The target was a SET domain-containing protein from a fungus of uncertain classification (Fungi incertae sedis), and the sequence used may be just one domain of it.

Target sequence: MPSNQECETDVNKPLSFNKDLSELVQVLKPLNGEKNFTSKLVSKVHFKAGQIIYPLKGLTLAKKRYTTVQIGENNHIELNSDLVYMNHSCDPSVNVDTDNRFVIAMKDIAPGAELTFFYPTTEWDMDQPFQCWCSHPKCIKEVQGAKYLPKHVFEENKYIFNSHILKLKASE

The site brought together a loop spanning Ala49 to Ile52, the strands and turn from Asn95 to Met106, and a largely helical stretch from Asn157 to Lys167. It offered both hydrophobic side chains, such as Phe102 and Ile160, and polar ones, such as Asp97 and Asn100. The binder was a nanobody of 114 residues.

Starting nanobody: QVQLVETGGGLVQPGGSLRLSCTASGFTTLPIVATWYRQAPGKQRELVAVILRDGKSKNYTDSVRGRFTISRDNTKNMVYLQMNSLKPEDTAVYYCNVQGADSWGQGTQVTVSS

Predicted structure:
Amino acid sequence: MPSNQECETDVNKPLSFNKDLSELVQVLKPLNGEKNFTSKLVSKVHFKAGQIIYPLKGLTLAKKRYTTVQIGENNHIELNSDLVYMNHSCDPSVNVDTDNRFVIAMKDIAPGAELTFFYPTTEWDMDQPFQCWCSHPKCIKEVQGAKYLPKHVFEENKYIFNSHILKLKASE
Amino acid sequence: QVQLVETGGGLVQPGGSLRLSCTASGFTTLPIVATWYRQAPGKQRELVAVILRDGKSKNYTDSVRGRFTISRDNTKNMVYLQMNSLKPEDTAVYYCNVQGADSWGQGTQVTVSS
Repeated sequence: MPSNQECETDVNKPLSFNKDLSELVQVLKPLNGEKNFTSKLVSKVHFKAGQIIYPLKGLTLAKKRYTTVQIGENNHIELNSDLVYMNHSCDPSVNVDTDNRFVIAMKDIAPGAELTFFYPTTEWDMDQPFQCWCSHPKCIKEVQGAKYLPKHVFEENKYIFNSHILKLKASE
Repeated sequence: QVQLVETGGGLVQPGGSLRLSCTASGFTTLPIVATWYRQAPGKQRELVAVILRDGKSKNYTDSVRGRFTISRDNTKNMVYLQMNSLKPEDTAVYYCNVQGADSWGQGTQVTVSS
């Protein structure tokens, strides 16, 4: 696969996106340098389940790091937008679809509600694993990438794993 | 391996209707997101419609909203696109896709012409 070419394909035009991302979402940053508060991305509008929030466009190939999203077995990209501020959740509000190149609402999202996705759906083996602080009963507790997920998480058919994750899992 | 087979295309006059079908096979679990795309000659492939596993959460590109309806039959793993009030600008090869698939089917040609 190409190494340095833009990963956004010309054939995956998103649904009717003539709004700027800043009209749809807002980054909330820590106040006064609060150490324990992580920046997060919140909605400015109402999204209904199934609504496309924004296309994955303007992507650039990059070496894996904490800001990148994995889009292939060996390929990572920079989002180059405020979408990078989406945090992990074990009960996510959105899904990042790297096959169809969009972010889609998985539930109704009210203005002010956070946009979160399940990181292992895109990330196989994360450089910077962390502890998950969501309080959901089936929290995976450690977010390390799909490589380290218990088998039952795949079998529950709760999360939308992208094709590169499924390929990597099958190759283990 | 996931395989996608699109059917139901054809030649139709403006104002006519067609129903496209997509058979998705090779999955071990039911796909959560299914989509229809189209590609007109000389143009980029564009997303037309999306549907979630619940069969109720749907979205459409503005140019087809109110004319096209996406649906799915989860027991048969089929995805459909009902196209009403067809216009010449709807002429394209239509492709389905499901999340987890890494390749395209051959698509089905829709031609809207007098």

Residues are numbered sequentially along each chain, not by an antibody scheme. However plausible they seem, all structures and binding effects described here were computed, not measured. Each round was made from, and compared with, the best design up to that point, called the parent sequence.

## Round 1: positions 59 and 102

Asn59 to Ser in CDR2 and Asp102 to Gly in CDR3 together raised predicted affinity sharply. Asn59 had rested against the target's Gln51, whereas the shorter serine hydrogen-bonded to the backbone of Gly50. Asp102 gave up a salt bridge with the target's Lys167, and the glycine only grazed Ser163. Elsewhere, the binder's Val33 gained contact with the target's Ile160. Neither mutation can take sole credit, but the salt bridge was evidently dispensable in this combination. Both were carried forward.

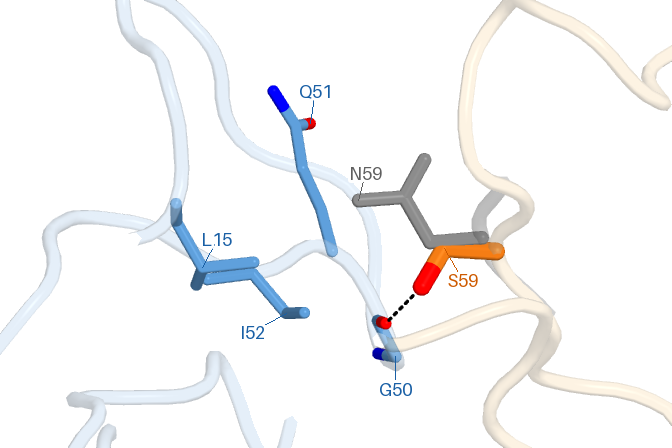
Asn59 to Ser near the target's Gly50, Gln51 and Ile52, with the old side chain gray, the new one orange and target residues blue. The close-ups each come from a single predicted structure, whose polar contacts are dashed; some don't hold up in repeat predictions, and the text doesn't count them.

## Round 2: positions 35 and 99

Thr35 to Glu in CDR1, paired with Gln99 to His in CDR3, was expected to hurt binding badly. The variant could not be placed reliably on the target. In the parent sequence, Thr35 had only brushed the target's Asn100, while Gln99 hydrogen-bonded to Asn95, Asn162 and the backbone of Ile160. Glutamate may have been repelled by the target's nearby Asp97, or a rigid histidine ring may have missed the glutamine's partners. Both mutations were dropped.

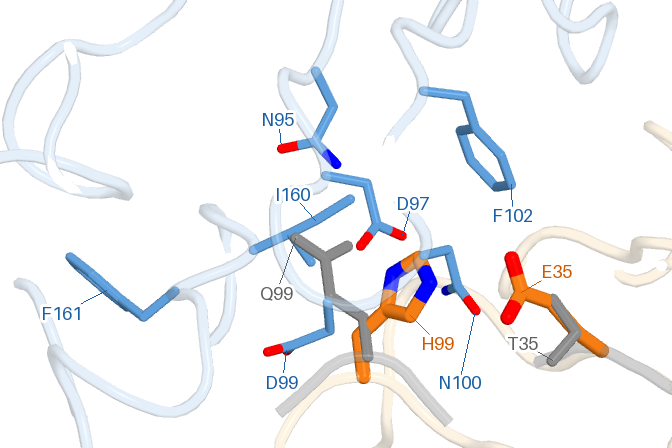
Thr35 to Glu and Gln99 to His, laid onto the parent's pose near the target's Asn95, Asp97, Asn100 and Ile160.

## Round 3: position 52

Predicted affinity fell when the binder's Leu52, in CDR2, was changed to Ile. Both side chains lay against the target's Gly50 and Met106, so the local contacts do not explain the result. Farther away, the binder's Ile32 lost the target's Tyr159 and its Val33 left Ile160, although new hydrogen bonds formed to the target's Asn100. Isoleucine branches closer to the backbone, which may have altered how the loops settled. Leucine stayed.

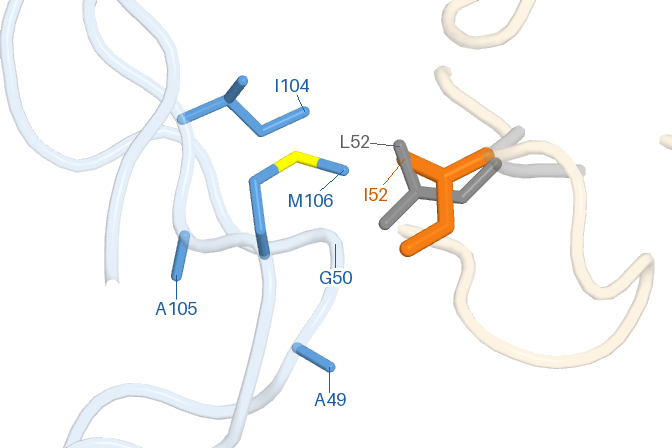
Leu52 to Ile beside the target's Ala49, Gly50 and Met106.

## Round 4: position 52

With Leu52 to Asp, predicted affinity dropped steeply. No dependable binding mode emerged. The leucine had covered the target's Gly50 and Met106, and putting a carboxylate there probably meant stripping water from a charge with nothing to compensate. The mutation was discarded.

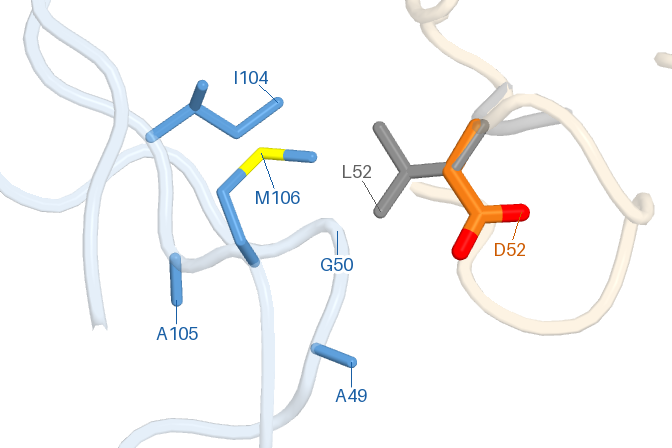
Leu52 to Asp, overlaid on the parent's pose by the target's Gly50, Ile104 and Met106.

## Round 5: positions 57 and 100

Combining Ser57 to Arg in CDR2 with Gly100 to Leu in CDR3 lowered predicted affinity greatly. Again, the modelled complex was too uncertain to read. Ser57 had sat against the target's Ala49, and the backbone of Gly100 had hydrogen-bonded to the target's Asp99. Both replacements added considerable bulk, so either could have crowded the interface, and losing glycine may also have restricted the shape of CDR3. Neither was kept.

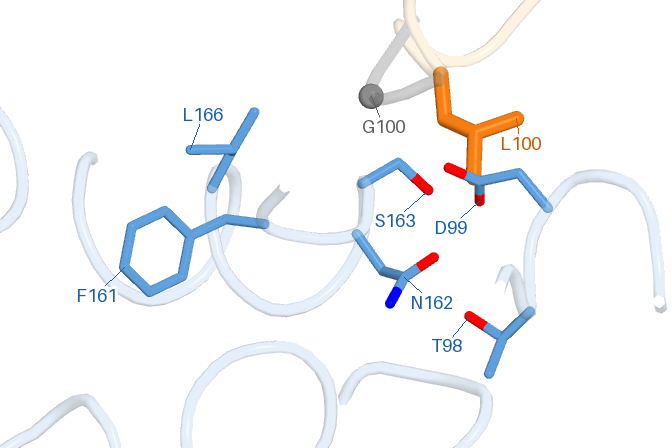
Gly100 to Leu, superimposed on the parent's pose near the target's Asp99, Ser163 and Leu166.

## Round 6: position 53

Arg53 to Ser, in CDR2, was expected to hurt binding. The arginine had hydrogen-bonded to the target's Asn157, including its backbone, but serine made no lasting contact. The binder's Ile32 also lost touch with the target's Tyr159. A long side chain seemed necessary to reach this edge of the site, and arginine was retained.

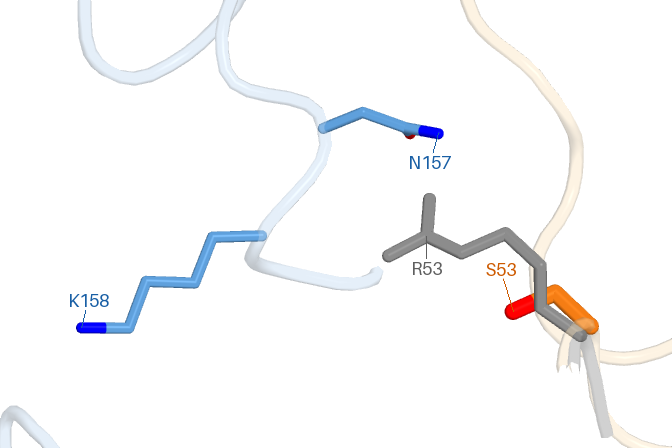
Arg53 to Ser, with the target's Asn157 and Lys158.

## Round 7: position 99

Gln99 to Lys raised predicted affinity. Lysine preserved the hydrogen bonds to the target's Asn95 and the backbone of Ile160, and exchanged the one to Asn162 for one to the backbone of Val96. It also lay along Asp97, Phe161 and Asn162. Its flexible chain and terminal amine plausibly suited this oxygen-rich pocket, though no salt bridge was seen.

CDR1 adjusted too: the binder's Thr29 and Leu30 released the target's Asn157, while its Ile32 formed a backbone-to-backbone hydrogen bond with Tyr159. This variant became the parent sequence.

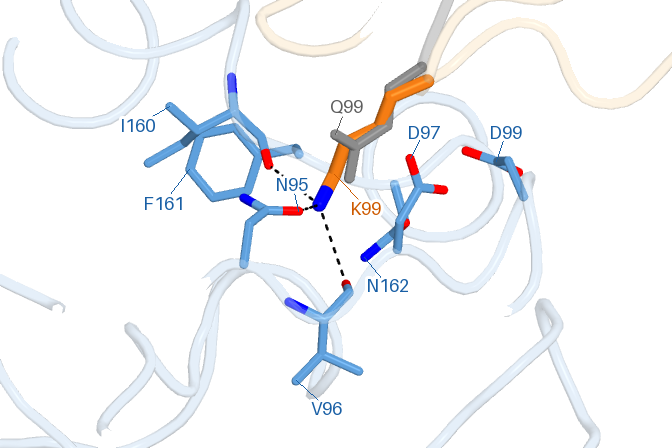
Gln99 to Lys among the target's Asn95, Val96, Asp97, Ile160 and Asn162.

## Round 8: positions 35 and 102

Predicted affinity rose with Thr35 to Tyr and Gly102 to Asn. Thr35 had by now been hydrogen-bonding to the target's Asn100 and touching Phe102. Tyrosine lay against both and reached farther, hydrogen-bonding to Asp97. The binder's Val33 moved onto the target's Ile104, and the backbone of its Val98 bonded to Asn100.

Asn102, like the glycine before it, made only glancing contacts. That pointed to tyrosine as the likelier contributor, although the pair was not separated. Both mutations joined the parent sequence.

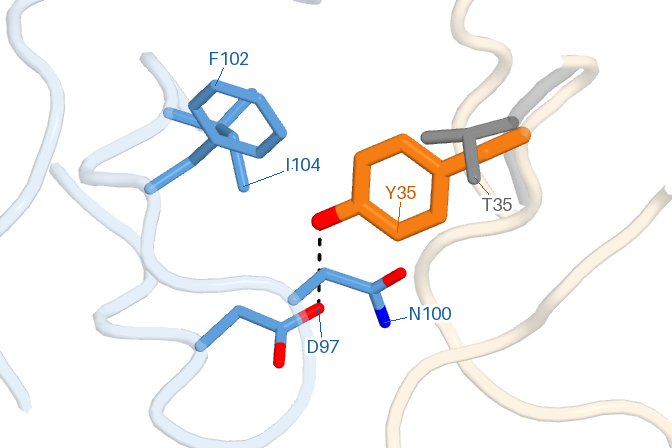
Thr35 to Tyr facing the target's Asp97, Asn100 and Phe102.

## Round 9: positions 35 and 59

Tyr35 to Phe and Ser59 to Asp were together expected to hurt binding. Phenylalanine, lacking the hydroxyl, kept contact with the target's Phe102 but lost Asp97 and Asn100. Aspartate traded serine's hydrogen bond to the target's Gly50 backbone for one to the Ile52 backbone, and leaned on Gln51. The nanobody also shifted, with CDR1 returning toward the target's Asn157. A role for the tyrosine hydroxyl was plausible but not isolated, and the parent sequence stood.

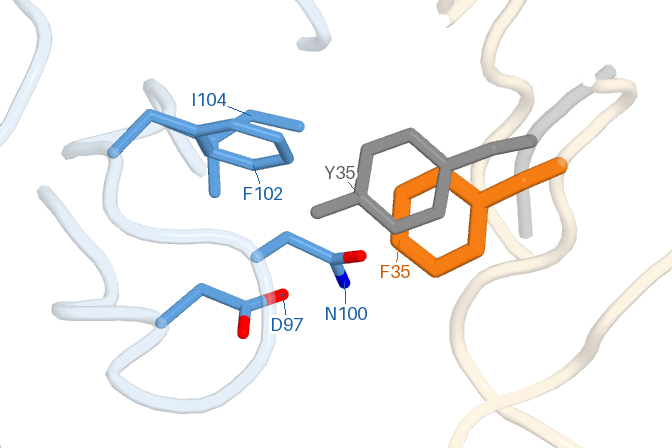
Tyr35 to Phe next to the target's Asp97, Asn100 and Phe102.

## Round 10: positions 53 and 99

Arg53 to Gly with Lys99 to Pro brought predicted affinity down. Arg53 had come to rest on the target's Tyr159, which glycine could not reach. Proline kept a contact with the target's Ile160 but none of lysine's hydrogen bonds. The binder settled differently, and its Tyr35 lost contact with the target's Asp97. Since shortening residue 53 alone had been unfavorable in round 6, proline need not have caused the decline. Both were set aside.

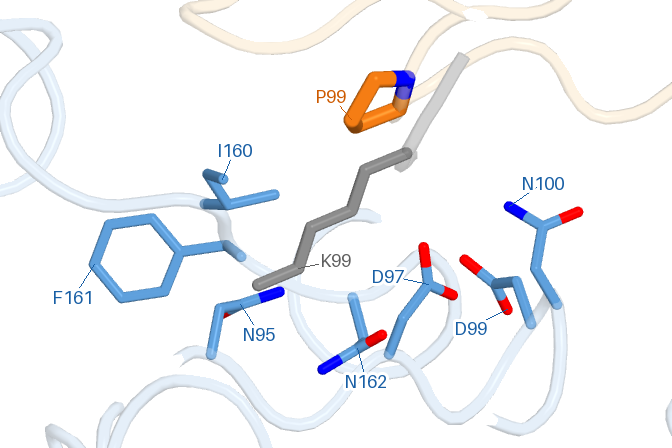
Lys99 to Pro near the target's Asn95, Asp97 and Ile160.

## Round 11: positions 99 and 101

Lys99 to Gly and Ala101 to Pro, both in CDR3, left predicted affinity essentially unchanged. Glycine surrendered lysine's hydrogen bonds and merely skimmed the target's Ile160. Proline, however, nestled against the target's Leu166, where alanine had only brushed Asp99 and Ser163. The nanobody repositioned, bringing CDR1 onto the target's Asn157. These new contacts, or proline's stiffening of the loop, may have offset the loss, so lysine was not indispensable. With no gain, the parent sequence remained.

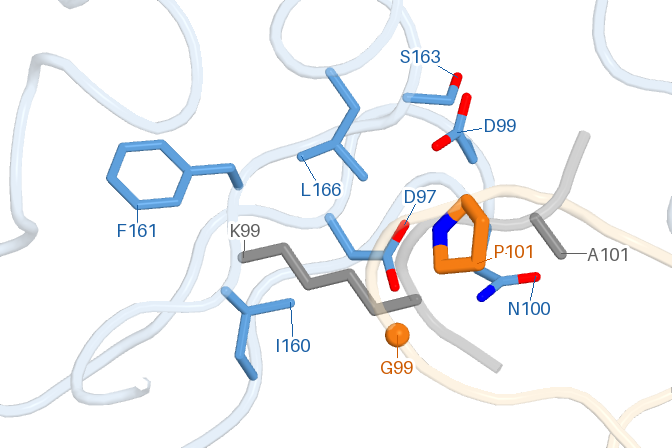
Lys99 to Gly and Ala101 to Pro, with the target's Asp97, Ile160, Ser163 and Leu166.

## Round 12: position 33

A large fall in predicted affinity followed Val33 to Pro in CDR1. Valine had sat on the target's Ile104, whereas proline met Ile160 in an altered binding orientation. The binder's Thr29, Ile32 and Tyr35 lost their respective contacts with the target's Tyr159, Ile160 and Asp97. Proline restricts the backbone and lacks an amide hydrogen, so it probably distorted this stretch. A new salt bridge from the binder's Lys99 to Asp97 did not compensate, and valine stayed.

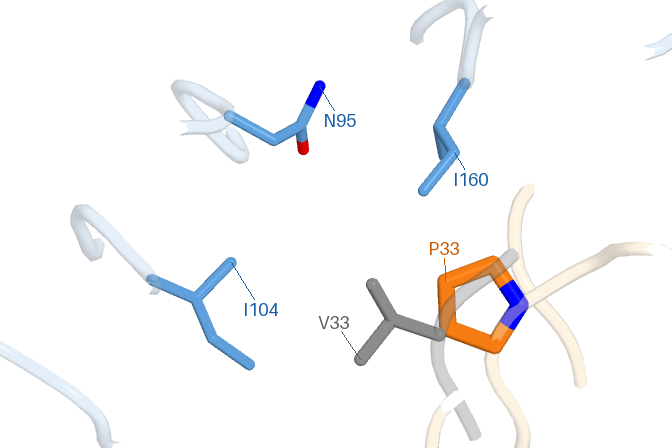
Val33 to Pro near the target's Ile104 and Ile160.

## Round 13: positions 52 and 100

Leu52 to Tyr together with Gly100 to Ser was expected to hurt binding severely. No trustworthy arrangement of the complex was found. Tyrosine may have been too large for leucine's place against the target's Ala49, Gly50 and Met106, and serine may have disturbed the backbone hydrogen bond to the target's Asp99. Either could account for the result, and neither was adopted.

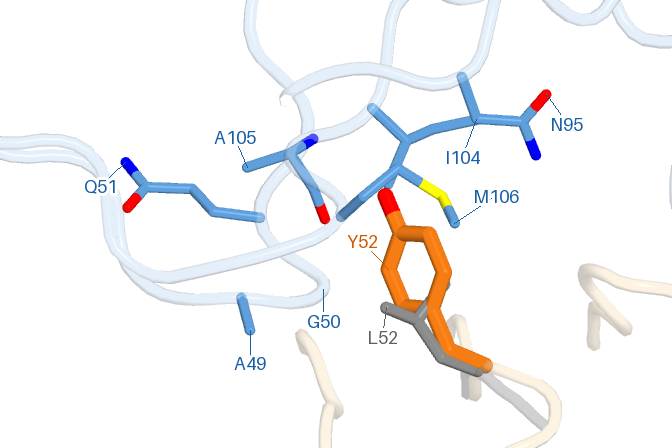
Leu52 to Tyr, laid onto the parent's pose beside the target's Ala49, Gly50 and Met106.

## Round 14: positions 35 and 52

Predicted affinity declined on changing Tyr35 back to Thr and Leu52 to Ile. Threonine only grazed the target's Asn100, leaving Asp97 and Phe102 out of reach, and the binder's Val33 and Val98 lost their contacts with the target's Ile104 and Asn100. Isoleucine touched the same residues as leucine. Because it had been unfavorable alone in round 3, this was not a clean test of tyrosine. The parent sequence was kept.

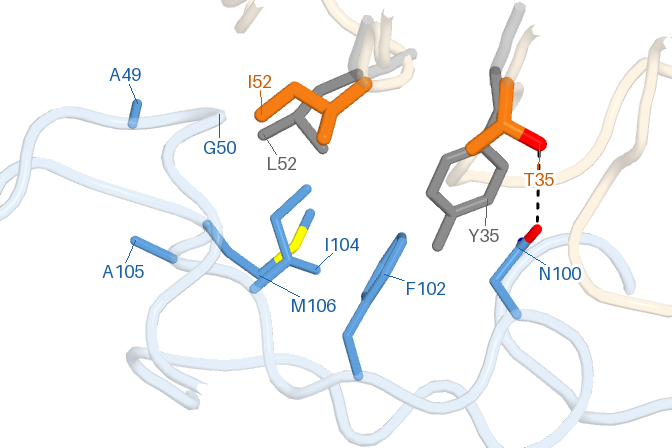
Tyr35 to Thr and Leu52 to Ile, with the target's Gly50, Asn100, Phe102 and Met106.

## Round 15: positions 57 and 100

Ser57 to Tyr and Gly100 to Ser lowered predicted affinity sharply. Tyrosine kept the contact with the target's Ala49 and added Lys48. Serine, though, lost glycine's backbone hydrogen bond to the target's Asp99 and only brushed Tyr159 and Leu166. The nanobody moved, and its Tyr35 parted from the target's Asp97 even as its Lys99 formed a salt bridge there. Every variant replacing Gly100 had fared very poorly, suggesting a need for glycine, but each carried a second mutation. This pair was also dropped.

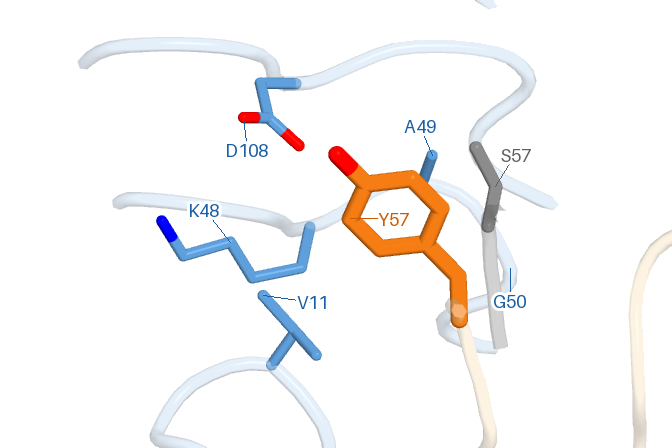
Ser57 to Tyr beside the target's Lys48, Ala49 and Gly50.

## The resulting design and the site's preferences

The best design came from round 8 and differed from the start by Thr35 to Tyr, Asn59 to Ser, Gln99 to Lys and Asp102 to Asn. Its predicted affinity was far higher, and its interface was modelled with confidence.

Final nanobody: QVQLVETGGGLVQPGGSLRLSCTASGFTTLPIVAYWYRQAPGKQRELVAVILRDGKSKSYTDSVRGRFTISRDNTKNMVYLQMNSLKPEDTAVYYCNVKGANSWGQGTQVTVSS

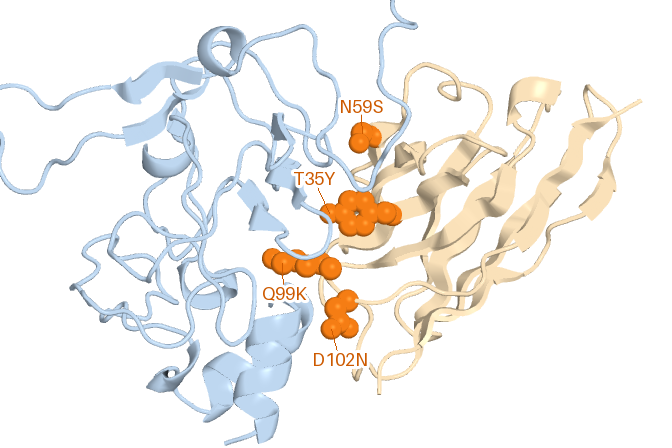
The whole final complex, with the target pale blue, the binder pale orange and side chains that differ from the start as orange spheres.

At the polar center of the site, the predictions favored long side chains ending in hydrogen-bond donors: the binder's Tyr35 reaching the target's Asp97, and its Lys99 reaching Asn95 and nearby backbone. Glycine at 99 with proline at 101 was a comparable alternative. Framework Tyr37, never varied, also engaged the target's Asn100 and Phe102.

Around that center, they favored well-fitting hydrophobic residues, with the binder's Leu52 against the target's Gly50 and Met106, Val33 against Ile104, and the unvaried Ile32 against Tyr159 and Ile160. Position 53 did best with arginine's reach. The best design also had serines at 57 and 59 beside the target's Ala49 and Gly50, and glycine at 100 beside Asp99, though these were only tested in pairs. Binder position 102 appeared not to need a charge.

The predictions argued against aspartate or even isoleucine at 52, proline at 33 and a short side chain at 53. Less certainly, they disfavored replacing Gly100, adding bulk at 57, or combining glutamate at 35 with histidine at 99.